The target was a LytR/AlgR family response regulator transcription factor from Clostridium, possibly represented here by a single domain. Its binding site was a largely hydrophobic surface formed by helices, strands and loops, with acidic side chains among the aromatic and aliphatic ones.

Target sequence: MYSILIVEDDSVQSTILKTMLESLDFQLNIYKATNELEALNILNKNNIDLFFMDIDLGSSSGLELAFKIRKDPKYEFSWIIFLTTHMQYITQAFKEIHCYDYILKPYDKNEVLDIH

Starting sequence of the 65-residue minibinder: MFEEIVENFEYRYRRAKSPREKFKVIIAIEFFIEAYGPHADSPEVREFLRELEEILREFRADMAA

Predicted structure:
């Protein structure tokens, strides 16, 4: 059993991501948060094995949340996977947070479809 | 960038000190394959997926030993 925290302000995208993770052949316990406060409350009550975070959380930043998570010794080396269409944030995540675990959203609106 | 993601998976797997930590790497790799699989339209994404499947096979064989 592995616990996953999804931090995504769009509930439709959060559900799609949850469904995708559930399609993997693992027993997963999936938590969902729509903002930083909700995510921190979940972290207070639960031990999380993997994090999937949108960098743009509307009124807050997933990079700032990741930075706060990394300050807890329990999560210093945890998997934090970013969901972003913004390449400039990837460089910052590598250098500032020591987060090498990211994914680009291949279907950010119609941008991916237009490129292909 | 895709090369860096693959290198990070290898680095994390090598450093993993327990089967539980190794399985976290495998979960992440399987997620990346699932997420990028429908979008294998460019040579870069196809090469990325090929590399992910290769290391996934290698790591699963290592876990079975």

All structures and outcomes described here were computed, and none was measured experimentally.

In the starting model, the binder's first helix lay against target Trp79, Tyr100 and Tyr102. Its second helix ran from target Tyr2 and Asp49, past Phe26, to Met20 and Pro106. In each trial a script mutated the best binder so far, termed the working design.

Trial 1 introduced p.Asn8Trp and was predicted to weaken binding. Asn8, in the binder's first helix, had rested against target Tyr100 and hydrogen-bonded to its backbone. With tryptophan there, the model could not place the binder reliably. A rigid, bulky indole may have been a poor substitute for a polar group so close to the target backbone.

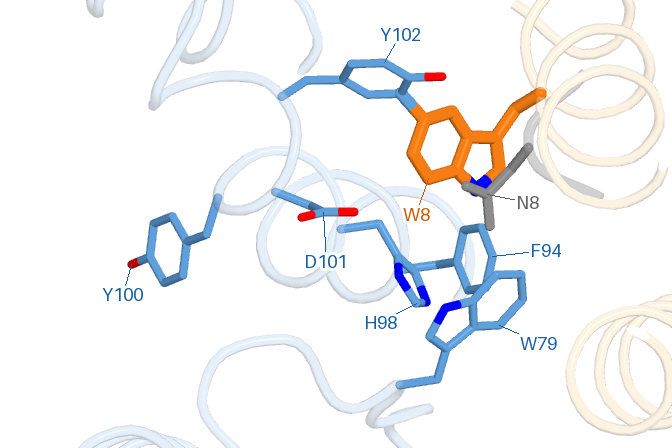
The p.Asn8Trp mutation near target Trp79, Tyr100 and Asp101, with the old side chain in gray, the new one in orange and target residues in blue. Dashes in these pictures mark polar contacts in a single prediction; a bond that most other predictions lack is treated as absent in the text.

In trial 2, p.Arg20Leu + p.Ile27Phe + p.Phe31Met underperformed in silico. Along the second helix, Arg20 had formed a salt bridge with target Asp49, Ile27 had touched target Tyr2 and Phe26, and Phe31 had sat among target Leu17, Met20, Leu21, Phe52 and Ile103. Leucine could not preserve the salt bridge, but the variant had no dependable bound arrangement and no single mutation could be blamed. The starting sequence remained the working design.

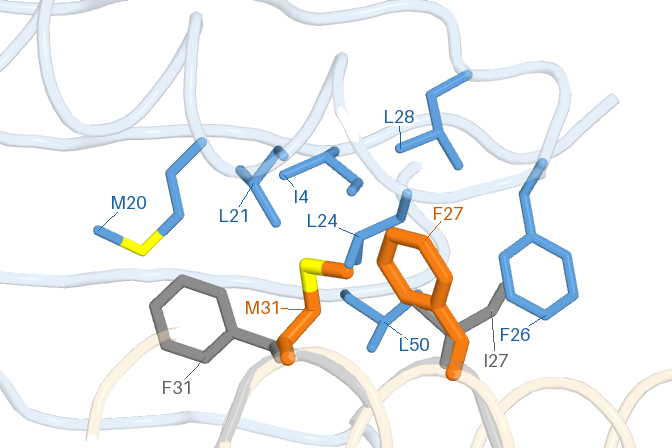
The p.Phe31Met and p.Ile27Phe mutations, laid onto the earlier design's pose, beside target Met20, Leu21, Leu24 and Phe26.

Trial 3, p.Ala28Ile, was predicted to strengthen binding greatly. In the middle of the second helix, alanine had reached only target Trp79, whereas isoleucine also met the target's strand residues Leu50 and Ile81. Binder Lys24 gained contact with target Leu50 as well. The larger, branched side chain probably filled hydrophobic space that a methyl group had left empty. This variant became the working design.

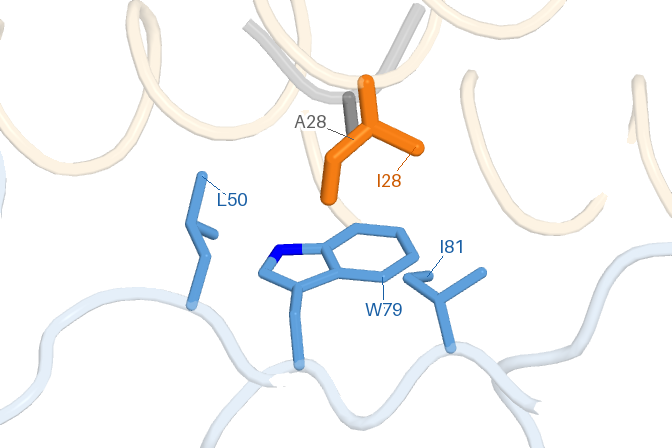
The p.Ala28Ile mutation with target Leu50, Trp79 and Ile81.

With p.Lys24Ile + p.Ala35Tyr + p.His39Tyr, trial 4 gave what was expected to be a stronger binder. Position 24 gave up its salt bridge to target Asp49 and its contact with Leu50, and the isoleucine lay against target Tyr2 and Trp79. Tyr35 met target Met20 where alanine had touched Pro106, while loop position 39 exchanged target Tyr107 for Glu111. Binder Ile27 also lost contact with target Leu50. Added nonpolar packing may have outweighed the lost charge pair, although the contributions could not be separated. All three mutations were carried forward.

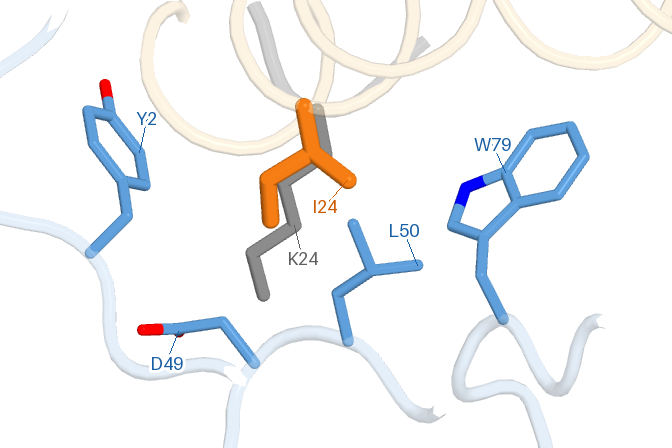
The p.Lys24Ile mutation with target Tyr2, Asp49, Leu50 and Trp79.

Trial 5, p.Ile26Ser, left predicted binding essentially unchanged. Serine only grazed target Phe26, against which isoleucine had rested. Elsewhere, binder Asn8 gained a hydrogen bond to the backbone of target Tyr100, and binder Ile24 lost target Trp79. The hydrophobic contact at position 26 thus appeared dispensable, but the mutation was not retained.

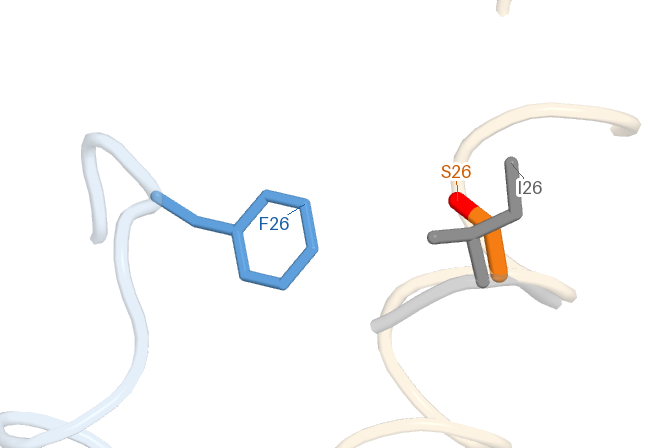
The p.Ile26Ser mutation beside target Phe26.

By the model, p.Asn8Met + p.Ile27Val in trial 6 was less likely to bind. Asn8 had hydrogen-bonded to the backbone of target Asp101 in the working design, whereas methionine merely brushed target Trp79. The shorter Val27 kept target Phe26 but no longer reached Tyr2. Either the lost polar bond or the reduced packing could have accounted for the decline, and the pair was discarded.

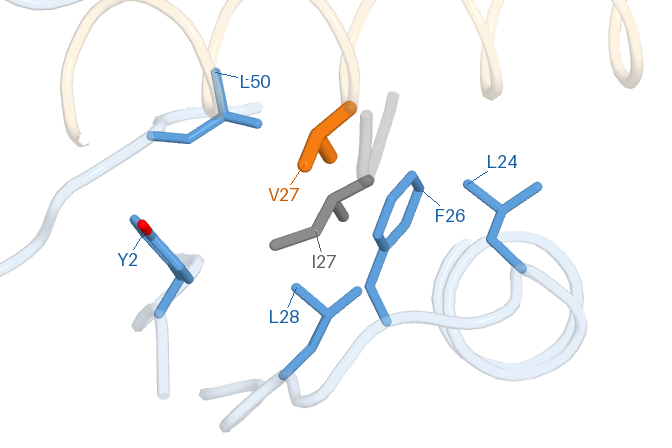
The p.Ile27Val mutation with target Tyr2, Phe26 and Leu50.

Trial 7 combined p.Glu30Leu + p.Glu34Gln, which performed about as well as the working design in silico. Leu30 touched target Leu24 and Phe26, as glutamate had. Gln34 stayed on target Met20 and added a hydrogen bond to Ser23 as the binder shifted. Such a bond may bring little net gain when water can satisfy the same groups. Neither mutation was kept.

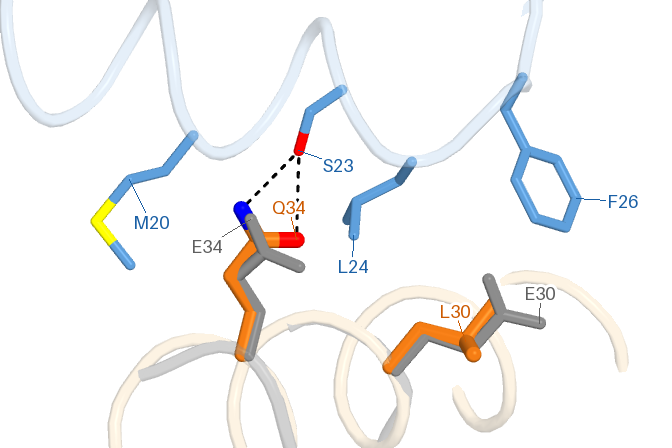
The p.Glu34Gln and p.Glu30Leu mutations near target Met20, Ser23, Leu24 and Phe26, with the old binder laid onto the new pose.

For p.Tyr35Met, in trial 8, no appreciable change in binding was predicted. The binder moved, and methionine reached target Ile103 and Pro106 in addition to Met20, the partner of tyrosine. A flexible hydrophobic chain therefore seemed able to replace the ring near the end of the second helix. The working design kept Tyr35.

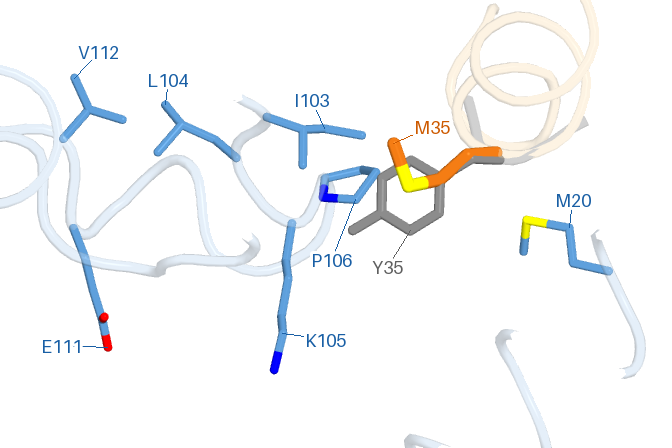
The p.Tyr35Met mutation with target Met20, Ile103 and Pro106.

Trial 9, p.Ile26Glu + p.Phe31Tyr + p.Tyr39Phe, underperformed severely in silico and was set aside. Glu26 scarcely reached target Phe26, and Phe39 lost target Glu111 without finding a stable partner. In the altered pose, binder Phe23 also left target Phe26, while binder Met1 gained target Met87. Tyr31 retained the surroundings of phenylalanine, namely target Leu17, Met20, Leu21 and Phe52. Burying a hydroxyl in this nonpolar pocket was a plausible cost, as was placing a charge near target Phe26, but neither was tested alone.

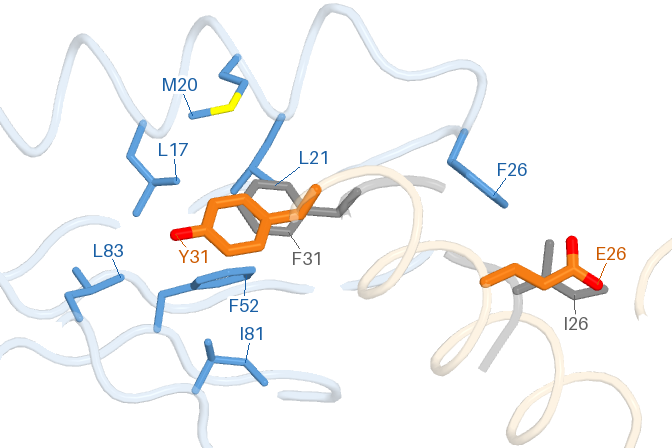
The p.Phe31Tyr and p.Ile26Glu mutations with target Leu17, Met20, Leu21, Phe26 and Phe52.

In trial 10, p.Phe9Leu + p.Glu34Ala was about as likely to bind as the working design, by the model, and was not adopted. Leucine preserved the first-helix contact with target Trp79, suggesting that an aromatic ring was unnecessary at position 9. Ala34 lost target Met20, and binder Ile24 lost target Trp79 as the pose changed, with no evident net penalty.

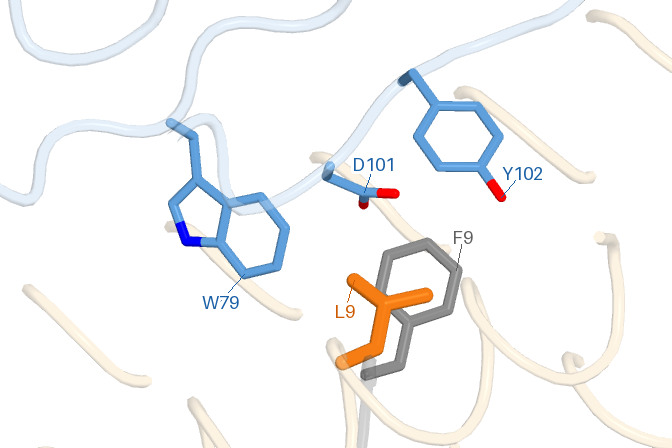
The p.Phe9Leu mutation with target Trp79, Asp101 and Tyr102.

Trial 11 tested p.Arg12Gln + p.Glu34Lys, and predicted binding held level. Arg12, in the first helix, had formed a salt bridge with target Asp101 and a hydrogen bond to the backbone of target Phe77. Glutamine kept only the packing against target Trp79. The binder repositioned, with Lys34 touching target Leu24 instead of Met20. The contacts did not explain why the polar losses cost so little, and the working design stood.

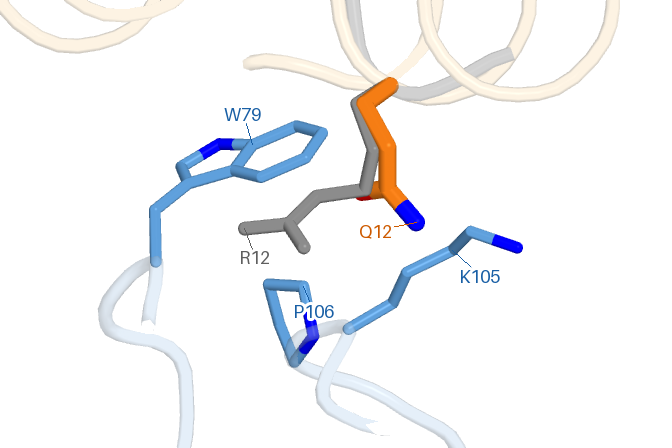
The p.Arg12Gln mutation with target Trp79, Lys105 and Pro106, the old binder being laid onto the new pose.

The trial 12 variant, p.Phe9Tyr + p.Tyr35Gly + p.Tyr39Arg, was expected to be a much weaker binder. Tyr9 still lay on target Trp79, and Arg39 formed salt bridges with target Asp108 and Glu111. However, Gly35 made only marginal contact with target Met20 and Pro106, and binder Glu34 lost target Met20 in the shifted complex. Glycine removes packing surface and tends to destabilize helices, which made it a likely contributor. The new salt bridges did not rescue the combination, and it was dropped.

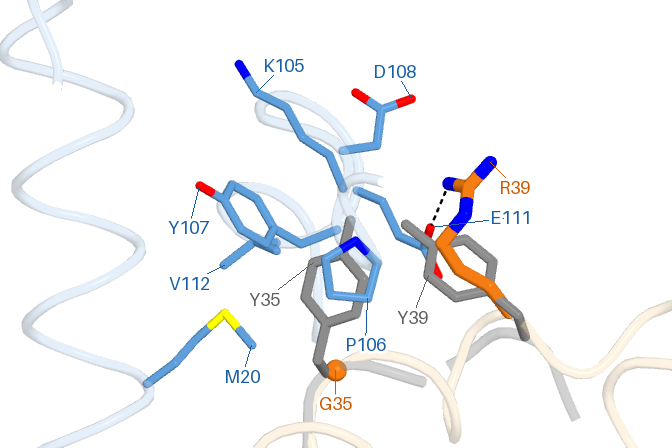
The p.Tyr39Arg and p.Tyr35Gly mutations with target Met20, Pro106, Asp108 and Glu111.

Trial 13, p.Glu34Gln + p.Tyr35Gly, was predicted to weaken binding and was rejected. Both positions largely withdrew from target Met20, the binder moved, and its Glu30 lost target Leu24. Because Gln34 had been tolerated in trial 7, albeit alongside a different mutation, glycine was the more probable cause.

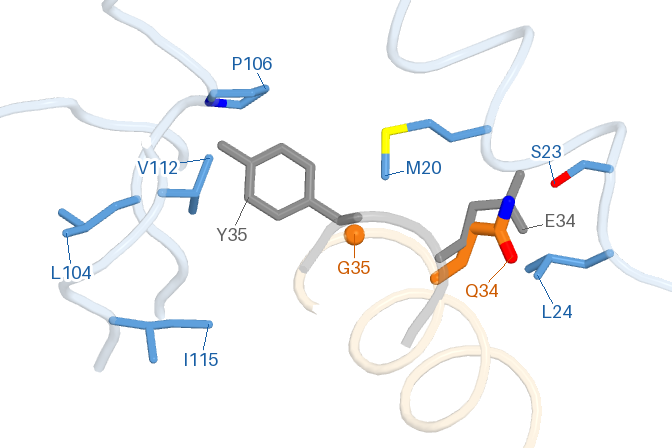
The p.Tyr35Gly and p.Glu34Gln mutations with target Met20, Ser23, Leu24 and Pro106.

In trial 14, p.Ile24Leu + p.Tyr39Asn roughly matched the working design in silico and did not replace it. The new leucine added target Asp49 and Leu50 to the existing contacts with Tyr2 and Trp79, while Asn39 had no persistent partner. As the pose adjusted, binder Arg20 gained a backbone hydrogen bond to target Tyr2, but binder Ile26 and Ile28 lost target Phe26 and Ile81, respectively. These gains and losses may have cancelled.

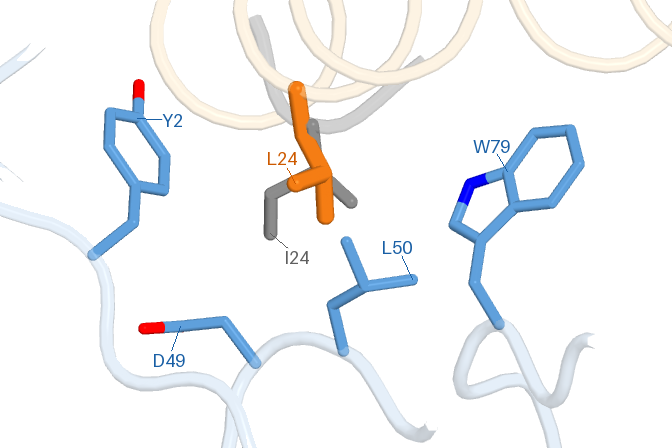
The p.Ile24Leu mutation with target Tyr2, Asp49, Leu50 and Trp79.

Trial 15 introduced p.Ile5Met + p.Phe9Leu into the first helix, with a neutral predicted effect. Met5 settled against target Tyr102, where isoleucine had only skimmed Ile103, and Leu9 again held target Trp79. Binder Met1 and Tyr35 gained target Met87 and Pro106, respectively, and binder Asn8 bonded to the backbone of target Tyr100. Additional contacts alone were evidently no guarantee of improvement, and the pair was not kept.

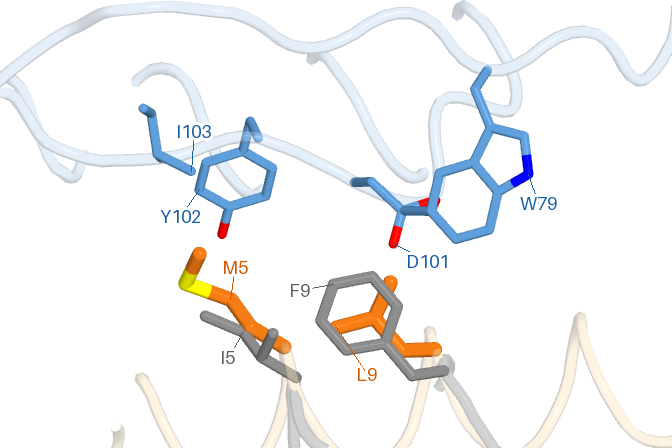
The p.Ile5Met and p.Phe9Leu mutations with target Trp79, Tyr102 and Ile103.

The p.Asn8Arg + p.Glu34Val variant of trial 16 outperformed the working design in silico. Whereas asparagine had bonded to the backbone of target Asp101, Arg8 lay along target Trp79, Tyr100 and Asp101 and bonded to the backbone of Tyr100. Its long, flexible chain and polar tip may have combined packing with hydrogen bonding in a way that tryptophan and methionine had not. Val34 maintained contact with target Met20 through a nonpolar side chain and could also have contributed. Both mutations entered the working design.

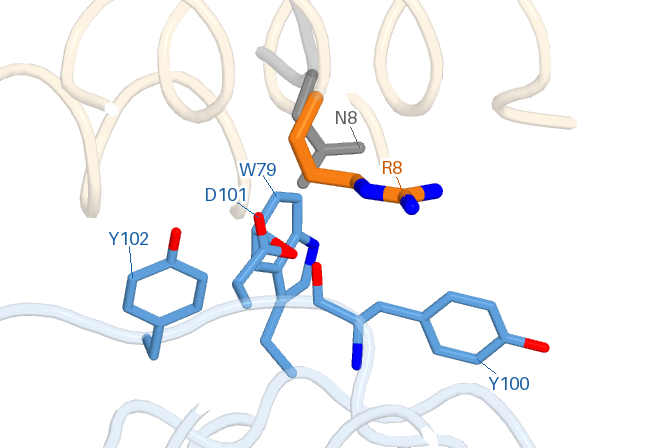
The p.Asn8Arg mutation with target Trp79, Tyr100, Asp101 and Tyr102.

In trial 17, p.Arg20Ile + p.Tyr35Gln was far less likely to bind, by the model. Arg20 had paired with target Asp49, rested on Tyr2 and hydrogen-bonded to the backbone of target Met1. Tyr35 had by then spread across target Met20, Ile103, Lys105 and Pro106. No trustworthy placement emerged for the variant, perhaps because both ends of the second helix had lost their anchors together, and it was discarded.

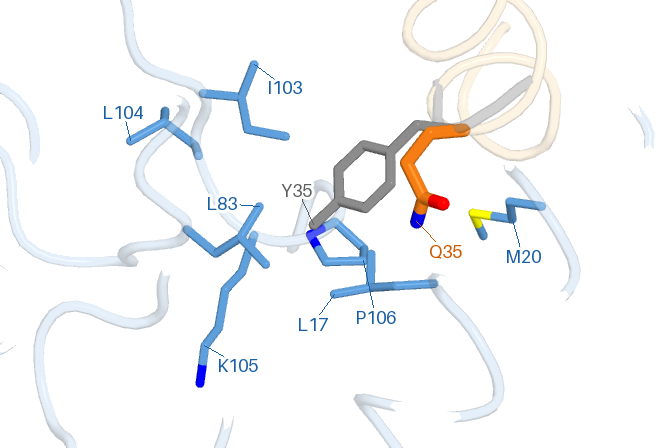
The p.Tyr35Gln mutation, laid onto the earlier design's pose, with target Met20, Ile103, Lys105 and Pro106.

The best design overall was that of trial 16, carrying p.Asn8Arg + p.Lys24Ile + p.Ala28Ile + p.Glu34Val + p.Ala35Tyr + p.His39Tyr. It was expected to be a far stronger binder than the starting design, and its interface was modelled with confidence.

Final sequence: MFEEIVERFEYRYRRAKSPREKFIVIIIIEFFIVYYGPYADSPEVREFLRELEEILREFRADMAA

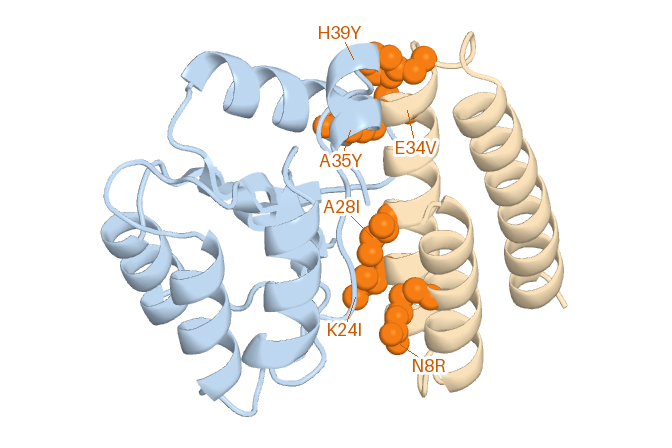
The whole final complex, with the target in pale blue, the binder in pale orange and side chains that differ from the start as orange spheres.

Taken together, the predictions favored a hydrophobic second helix supported by polar contacts at the margins. The clearest preference was for a larger aliphatic side chain, isoleucine, at binder position 28, against target Leu50, Trp79 and Ile81. Less direct evidence supported keeping Phe31 in its nonpolar pocket and Ile27 against target Tyr2 and Phe26, with isoleucine or leucine at position 24 and tyrosine or methionine at position 35, over target Met20. The favored polar residues were Arg8, reaching the backbone of target Tyr100, and Arg20, paired with target Asp49, although neither effect was isolated. Binder positions 5, 9, 12, 26, 30, 34 and 39 each tolerated at least one substitution. The predictions disfavored tryptophan at position 8 and, on the evidence of combined mutations only, loss of Arg20, replacement of Ile27 or Phe31, and glycine or glutamine at position 35.